Engineer: A helical tyrosine sits beside an exposed strand edge in the Toprim domain of the putative P4-specific DNA primase from Enterobacteria phage P4.

That is our target: KRLWIAEGYATALTVHHLTGETVMVALSSVNLLSLASLARQKHPACQIVLAADRDLSGDGQKKAAAAADACEGVVALPPVFGDWNDAFT

The starting minibinder has 81 residues: MYNFPKWSELGQVFTEISTKEGPQVTVVIKPKPENLEKSKKILKGRSDAEIEENSITVILKGDSDEEVFQKVVKVIEELLQ

A model of the two together, with the target as the first chain:
Amino acid sequence: KRLWIAEGYATALTVHHLTGETVMVALSSVNLLSLASLARQKHPACQIVLAADRDLSGDGQKKAAAAADACEGVVALPPVFGDWNDAFT
Amino acid sequence: MYNFPKWSELGQVFTEISTKEGPQVTVVIKPKPENLEKSKKILKGRSDAEIEENSITVILKGDSDEEVFQKVVKVIEELLQ
């Protein structure tokens, strides 16, 4: 079983359309870490994947990595710089 | 747009996109203590809302992803006034 977490709604829609899988959406960067922790609490056996932005500063990747550590999940990056919506639209 | 930092003033707000049956989103709202009873009163009576002691869950459906998102925004903005 796999559960996705995204910061933004557009990324979440893209991931959901690509995978058909459940995506939880933090709606702000400050909520990402706490949502990841909640997701693991609610879903102790799921593979949790953070759909991170691939930005030049690395900030998106860093936030996603911290959230992944908090929920014992992993980070997935889009294939190009930008967010998942940029990559697939 | 997809980042709503003002919504954190209400409490914890997130959505879940899980449906295989057309555009639908579940909104979970966990208000701060000072906003809890007001939020419950505003959303009380909605057939699409489940009100718990410390959280409210609203299931929003529509004909498109954009329509559903607009409904999410409307619900949260109503709670923010």

How do they meet?

Analyst: Every structure and effect here is computed, with no binding measurements behind it. The binder's first strand pairs with that edge, its Thr15 and Ile17 forming backbone hydrogen bonds with target Val25 and Val23. Binder side chains also gather around the tyrosine, target Tyr9.

Engineer: Imagine a variant that differs only by serine in place of the binder's Tyr2. How would its affinity compare?

Analyst: Predicted affinity is lower, so the starting design stays. From its loop, Tyr2 rests against target Tyr9, whereas serine finds no steady partner. Binder Phe4 picks up contact with target Tyr9 and Leu27, apparently without making up for the missing ring.

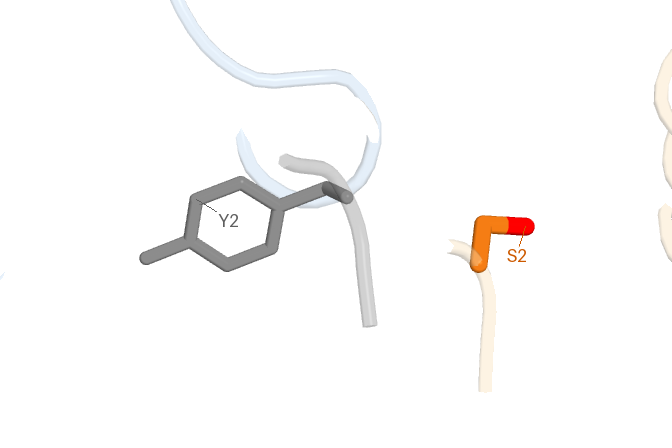
Serine (orange) in place of Tyr2 (gray), with the old binder overlaid on the new pose; target residues, blue in close-ups, are too distant to appear. Only one of the repeated predictions is pictured each time, with dashes for its possible hydrogen bonds; the text counts only contacts that most of the models share.

Engineer: Give me a call on tyrosine in place of Val28: keep, cut, or indifferent?

Analyst: Keep; modelled binding improves slightly, making this the best design so far. Valine, on the second strand, has no steady target contact. The longer tyrosine just reaches target Met24 and Lys42, which may account for the small gain. Binder Tyr2 also adds contact with target Ala10.

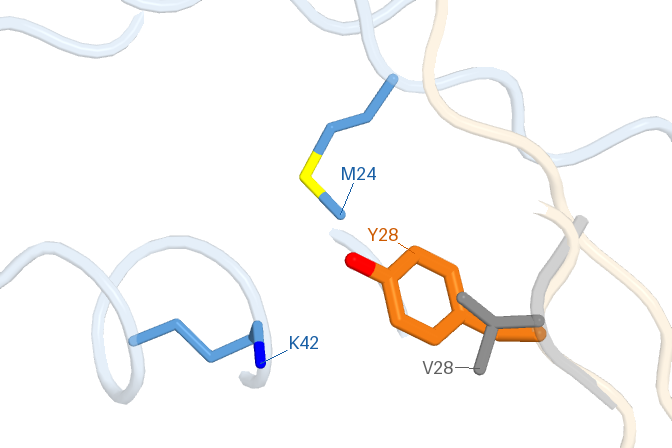
Tyrosine in place of Val28, with target Met24 and Lys42.

Engineer: Tell me what phenylalanine in place of Trp7 does to affinity.

Analyst: It leaves predicted affinity about unchanged, and Trp7 stays. This first-helix tryptophan lies against target Leu27 and Ser28. Phenylalanine retains only the leucine contact, suggesting that the larger ring adds little.

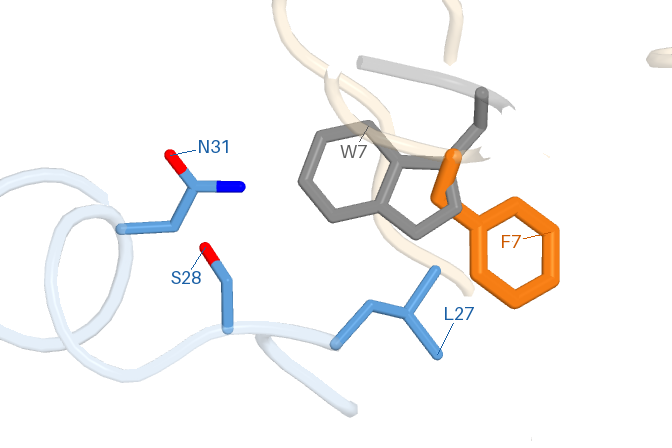
Phenylalanine in place of Trp7, with target Leu27, Ser28 and Asn31.

Engineer: Suppose the only mutation is valine in place of Phe14. How does that compare with the best design so far?

Analyst: Computed affinity is higher, and valine is carried forward. This first-strand position still meets target Ala26 and Leu35, but trades target Leu38 for Asn31. Binder Tyr28 also settles against target Lys42. A compact side chain that branches near the backbone suits a strand, and may let the surfaces fit more closely.

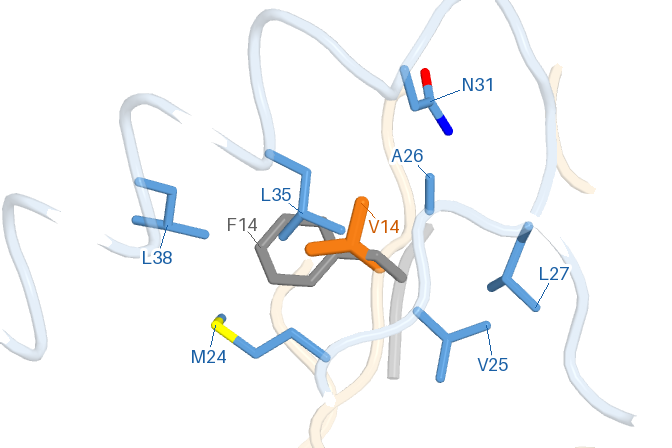
Valine in place of Phe14, with target residues including Ala26, Asn31, Leu35 and Leu38.

Engineer: Keep, cut, or indifferent on histidine in place of Tyr2?

Analyst: Cut; binding is predicted to worsen. Tyr2 by now lies across target Tyr9, Ala10 and Leu13, and histidine holds none of them steadily. Its smaller, more polar ring seems a poor match for this largely hydrophobic helix face.

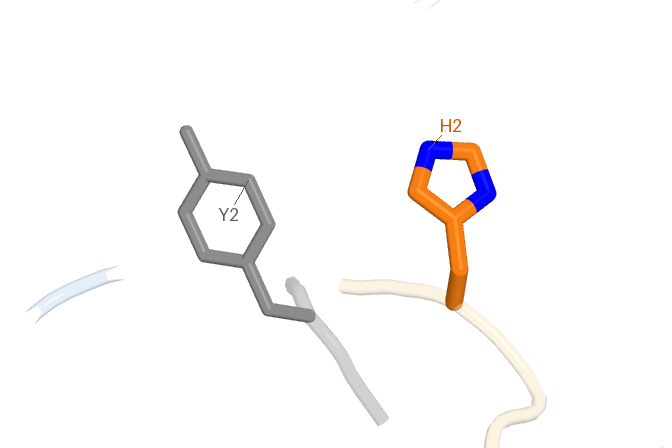
Histidine in place of Tyr2, with the old binder overlaid on the new pose and no target residue near enough to draw.

Engineer: What does asparagine in place of Gln12 do to affinity?

Analyst: Expected affinity stays about level, so Gln12 remains. This first-strand glutamine hydrogen-bonds to target Ser34, while the shorter amide touches target Val30 instead. Neighbouring binder Val13 gains a backbone hydrogen bond with target Ser28, which may offset the loss.

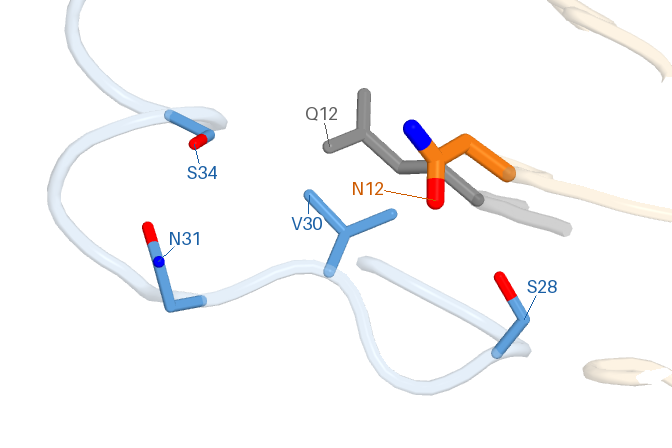
Asparagine in place of Gln12, with target Ser28, Val30, Asn31 and Ser34.

Engineer: Picture a variant with phenylalanine in place of Glu16. Where would its affinity stand?

Analyst: Lower, by prediction, so Glu16 stays. From the first strand, glutamate lies along target Thr22 and Met24 and hydrogen-bonds to target His43. Phenylalanine keeps the first two and adds target Leu3 and Lys42, but cannot form that bond. Binder Tyr28 also loses target Met24. These losses seem to outweigh the added hydrophobic surface.

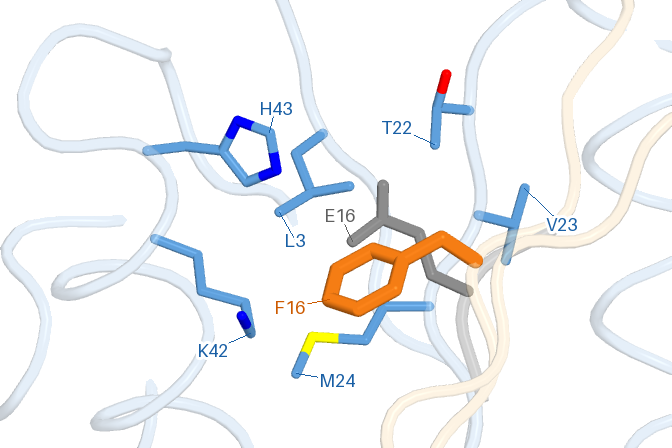
Phenylalanine in place of Glu16, with target residues including Thr22, Met24, Lys42 and His43.

Engineer: What is your call on leucine in place of Val14?

Analyst: Cut; modelled binding is far worse. Leucine retains target Ala26 and Leu35 and exchanges target Asn31 for Val30. Farther off, binder Tyr2 loses target Tyr9, Ala10 and Leu13. Leucine and phenylalanine both trail valine, so shape probably matters here as well as hydrophobicity.

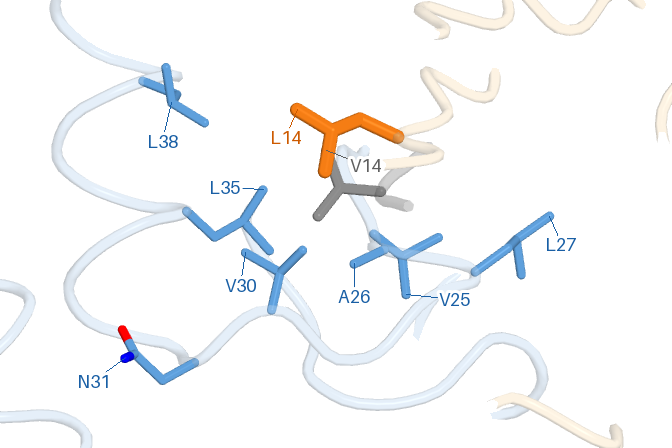
Leucine in place of Val14, with target residues including Ala26, Val30, Asn31 and Leu35.

Engineer: Tell me how leucine in place of Tyr2 affects affinity.

Analyst: It lowers predicted affinity sharply, so tyrosine stays. Leucine keeps none of the ring's contacts with target Tyr9, Ala10 and Leu13, and the bond between binder Glu16 and target His43 disappears too. Hydrophobicity alone appears insufficient without tyrosine's reach and flat face.

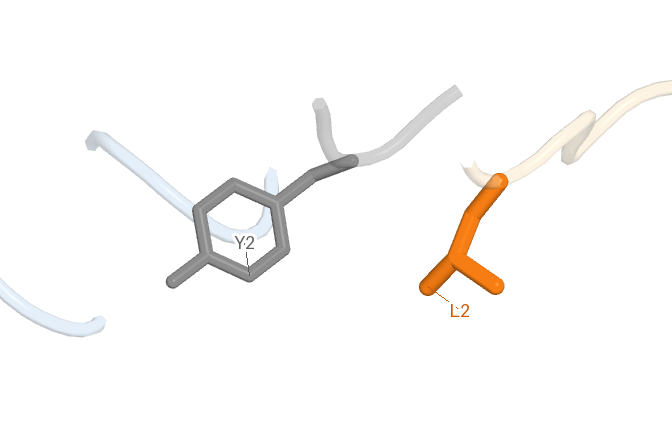
Leucine in place of Tyr2, with the old binder overlaid on the new pose and no target residue within drawing range.

Engineer: Imagine methionine in place of Ile17 as the sole difference. How would affinity compare?

Analyst: It is computed to be lower, and Ile17 remains. This first-strand isoleucine nestles among target Tyr9, Ala12, Leu13, His16 and Val25. Methionine preserves the backbone pairing and those helix contacts, but leans on target Val23 instead of Val25, while binder Tyr2 loses target Ala10 and Leu13. The flexible, unbranched chain may fill the pocket less snugly.

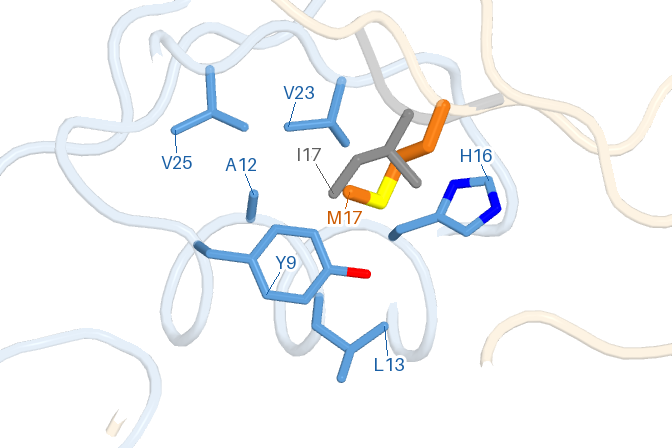
Methionine in place of Ile17, with target Tyr9, Ala12, Leu13, His16, Val23 and Val25.

Engineer: Glycine in place of Trp7: keep, cut, or indifferent?

Analyst: Indifferent; predicted binding is flat, so Trp7 is retained. Tryptophan rests on target Leu27, whereas glycine only grazes target Leu27 and Ser28. Binder Ser8 gains hydrogen bonding to target Ser29, possibly compensating. Together with the phenylalanine variant, this suggests a tolerant position.

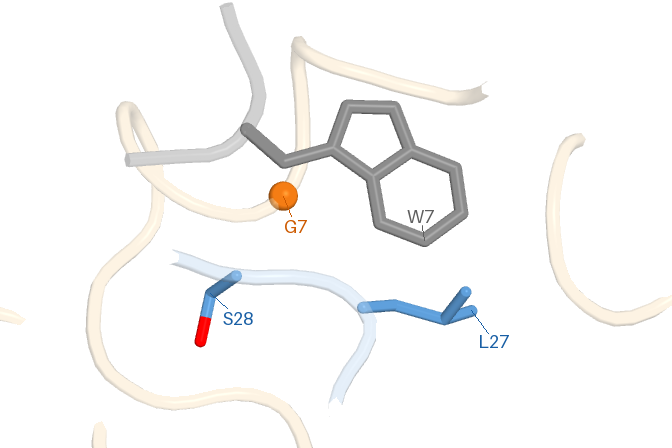
Glycine in place of Trp7, with target Leu27 and Ser28.

Engineer: What happens to affinity with methionine in place of Val13?

Analyst: Modelled affinity falls, so Val13 stays. This first-strand valine's backbone hydrogen bond to target Asn31 is lost, and methionine merely brushes target Leu35 and Leu38. The binder shifts on the target, and its Tyr2 leaves the helix face. Valine's preference for strands may help hold the original alignment.

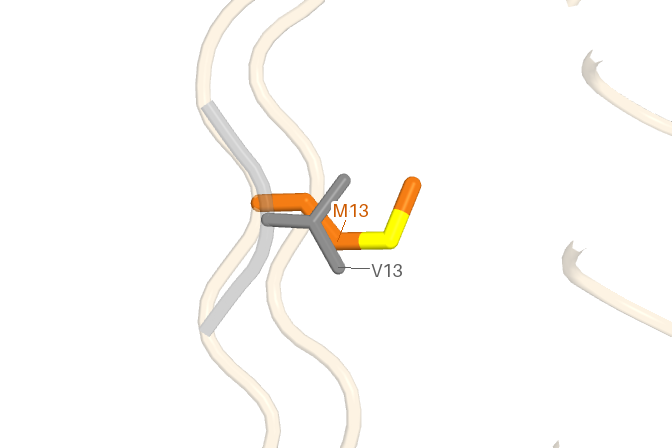
Methionine in place of Val13, with the old binder overlaid on the new pose and no target residue close enough to show.

Engineer: How would a variant with isoleucine in place of Thr15 compare with the best design so far?

Analyst: Its expected affinity is lower, and threonine stays. Isoleucine keeps the strand's backbone pairing with target Val25 and adds side-chain contact with target Val25 and Leu27. However, binder Tyr2 loses target Tyr9, Ala10 and Leu13, so the extra bulk may come at that ring's expense.

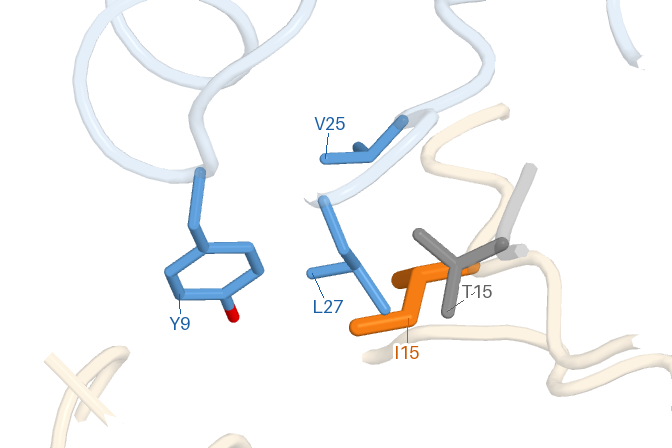
Isoleucine in place of Thr15, with target Tyr9, Val25 and Leu27.

Engineer: Give me a call on aspartate in place of Thr19.

Analyst: Keep; predicted binding improves slightly, and this becomes the best design so far. The loop threonine hydrogen-bonds to target His16, whereas aspartate only skims it. A negative charge could suit a nearby histidine, but the contacts do not explain the gain.

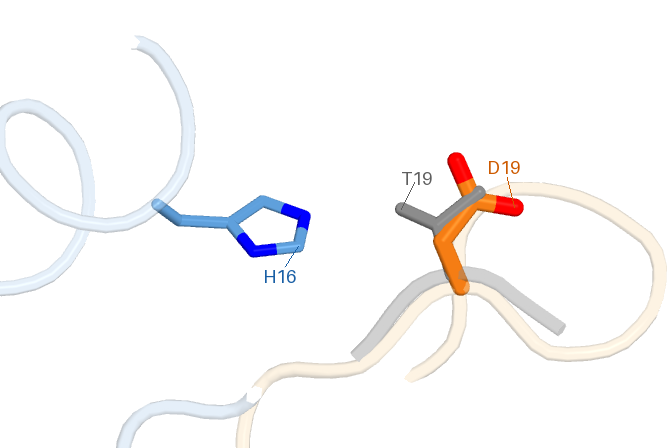
Aspartate in place of Thr19, with target His16.

Engineer: Tell me what leucine in place of Thr15 does to affinity.

Analyst: It lowers computed affinity, so Thr15 remains. Backbone pairing with target Val25 survives, and leucine adds contact with target Tyr9, Val25 and Leu27. Yet binder Tyr2, Val14 and Ser18 lose target Leu13, Asn31 and Thr22, respectively. As with isoleucine, a larger hydrophobic group seems to disturb the fit elsewhere.

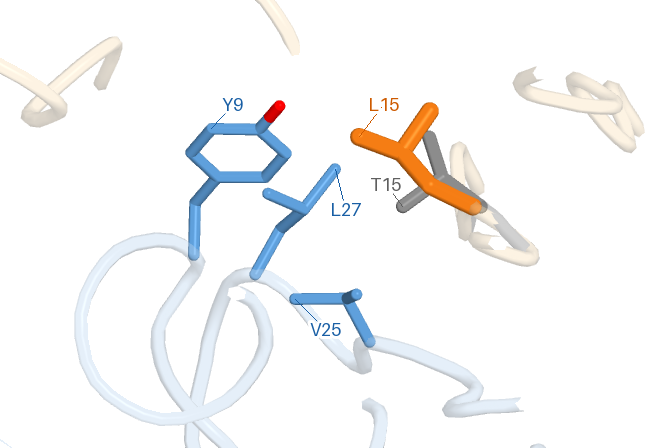
Leucine in place of Thr15, with target Tyr9, Val25 and Leu27.

Engineer: Which design comes out best overall?

Analyst: The one with tyrosine in place of Val28, valine in place of Phe14 and aspartate in place of Thr19. It ranks far above the start in the predictions, and its interface is modelled with confidence.

Its sequence is: MYNFPKWSELGQVVTEISDKEGPQVTVYIKPKPENLEKSKKILKGRSDAEIEENSITVILKGDSDEEVFQKVVKVIEELLQ

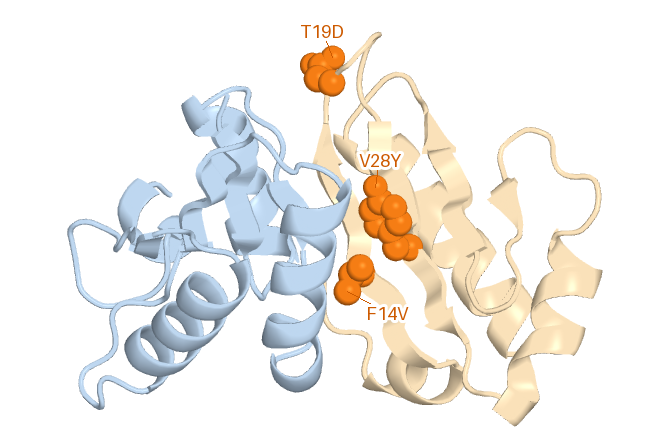
The whole final complex, with the target pale blue, the binder pale orange and side chains that differ from the start as orange spheres.

Engineer: What does this target want from a binder?

Analyst: The predictions favor a strand paired with target Val23 and Val25, carrying compact, branched side chains at binder Val13, Val14, Thr15 and Ile17. They also favor binder Tyr2 spread over target Tyr9, Ala10 and Leu13, and a hydrogen-bonding partner for target His43, supplied by binder Glu16.

On the binder, Tyr28 and Asp19 bring small predicted gains, while positions 7 and 12 tolerate the mutations tried. Binder Asp65 and Phe69 also touch the target helix, though no variant tests them.

The predictions argue against smaller side chains at binder position 2, bulkier ones at 13 through 15, phenylalanine at 16 and methionine at 17. Be wary of a mutation that adds local contact while loosening binder Tyr2 from the helix.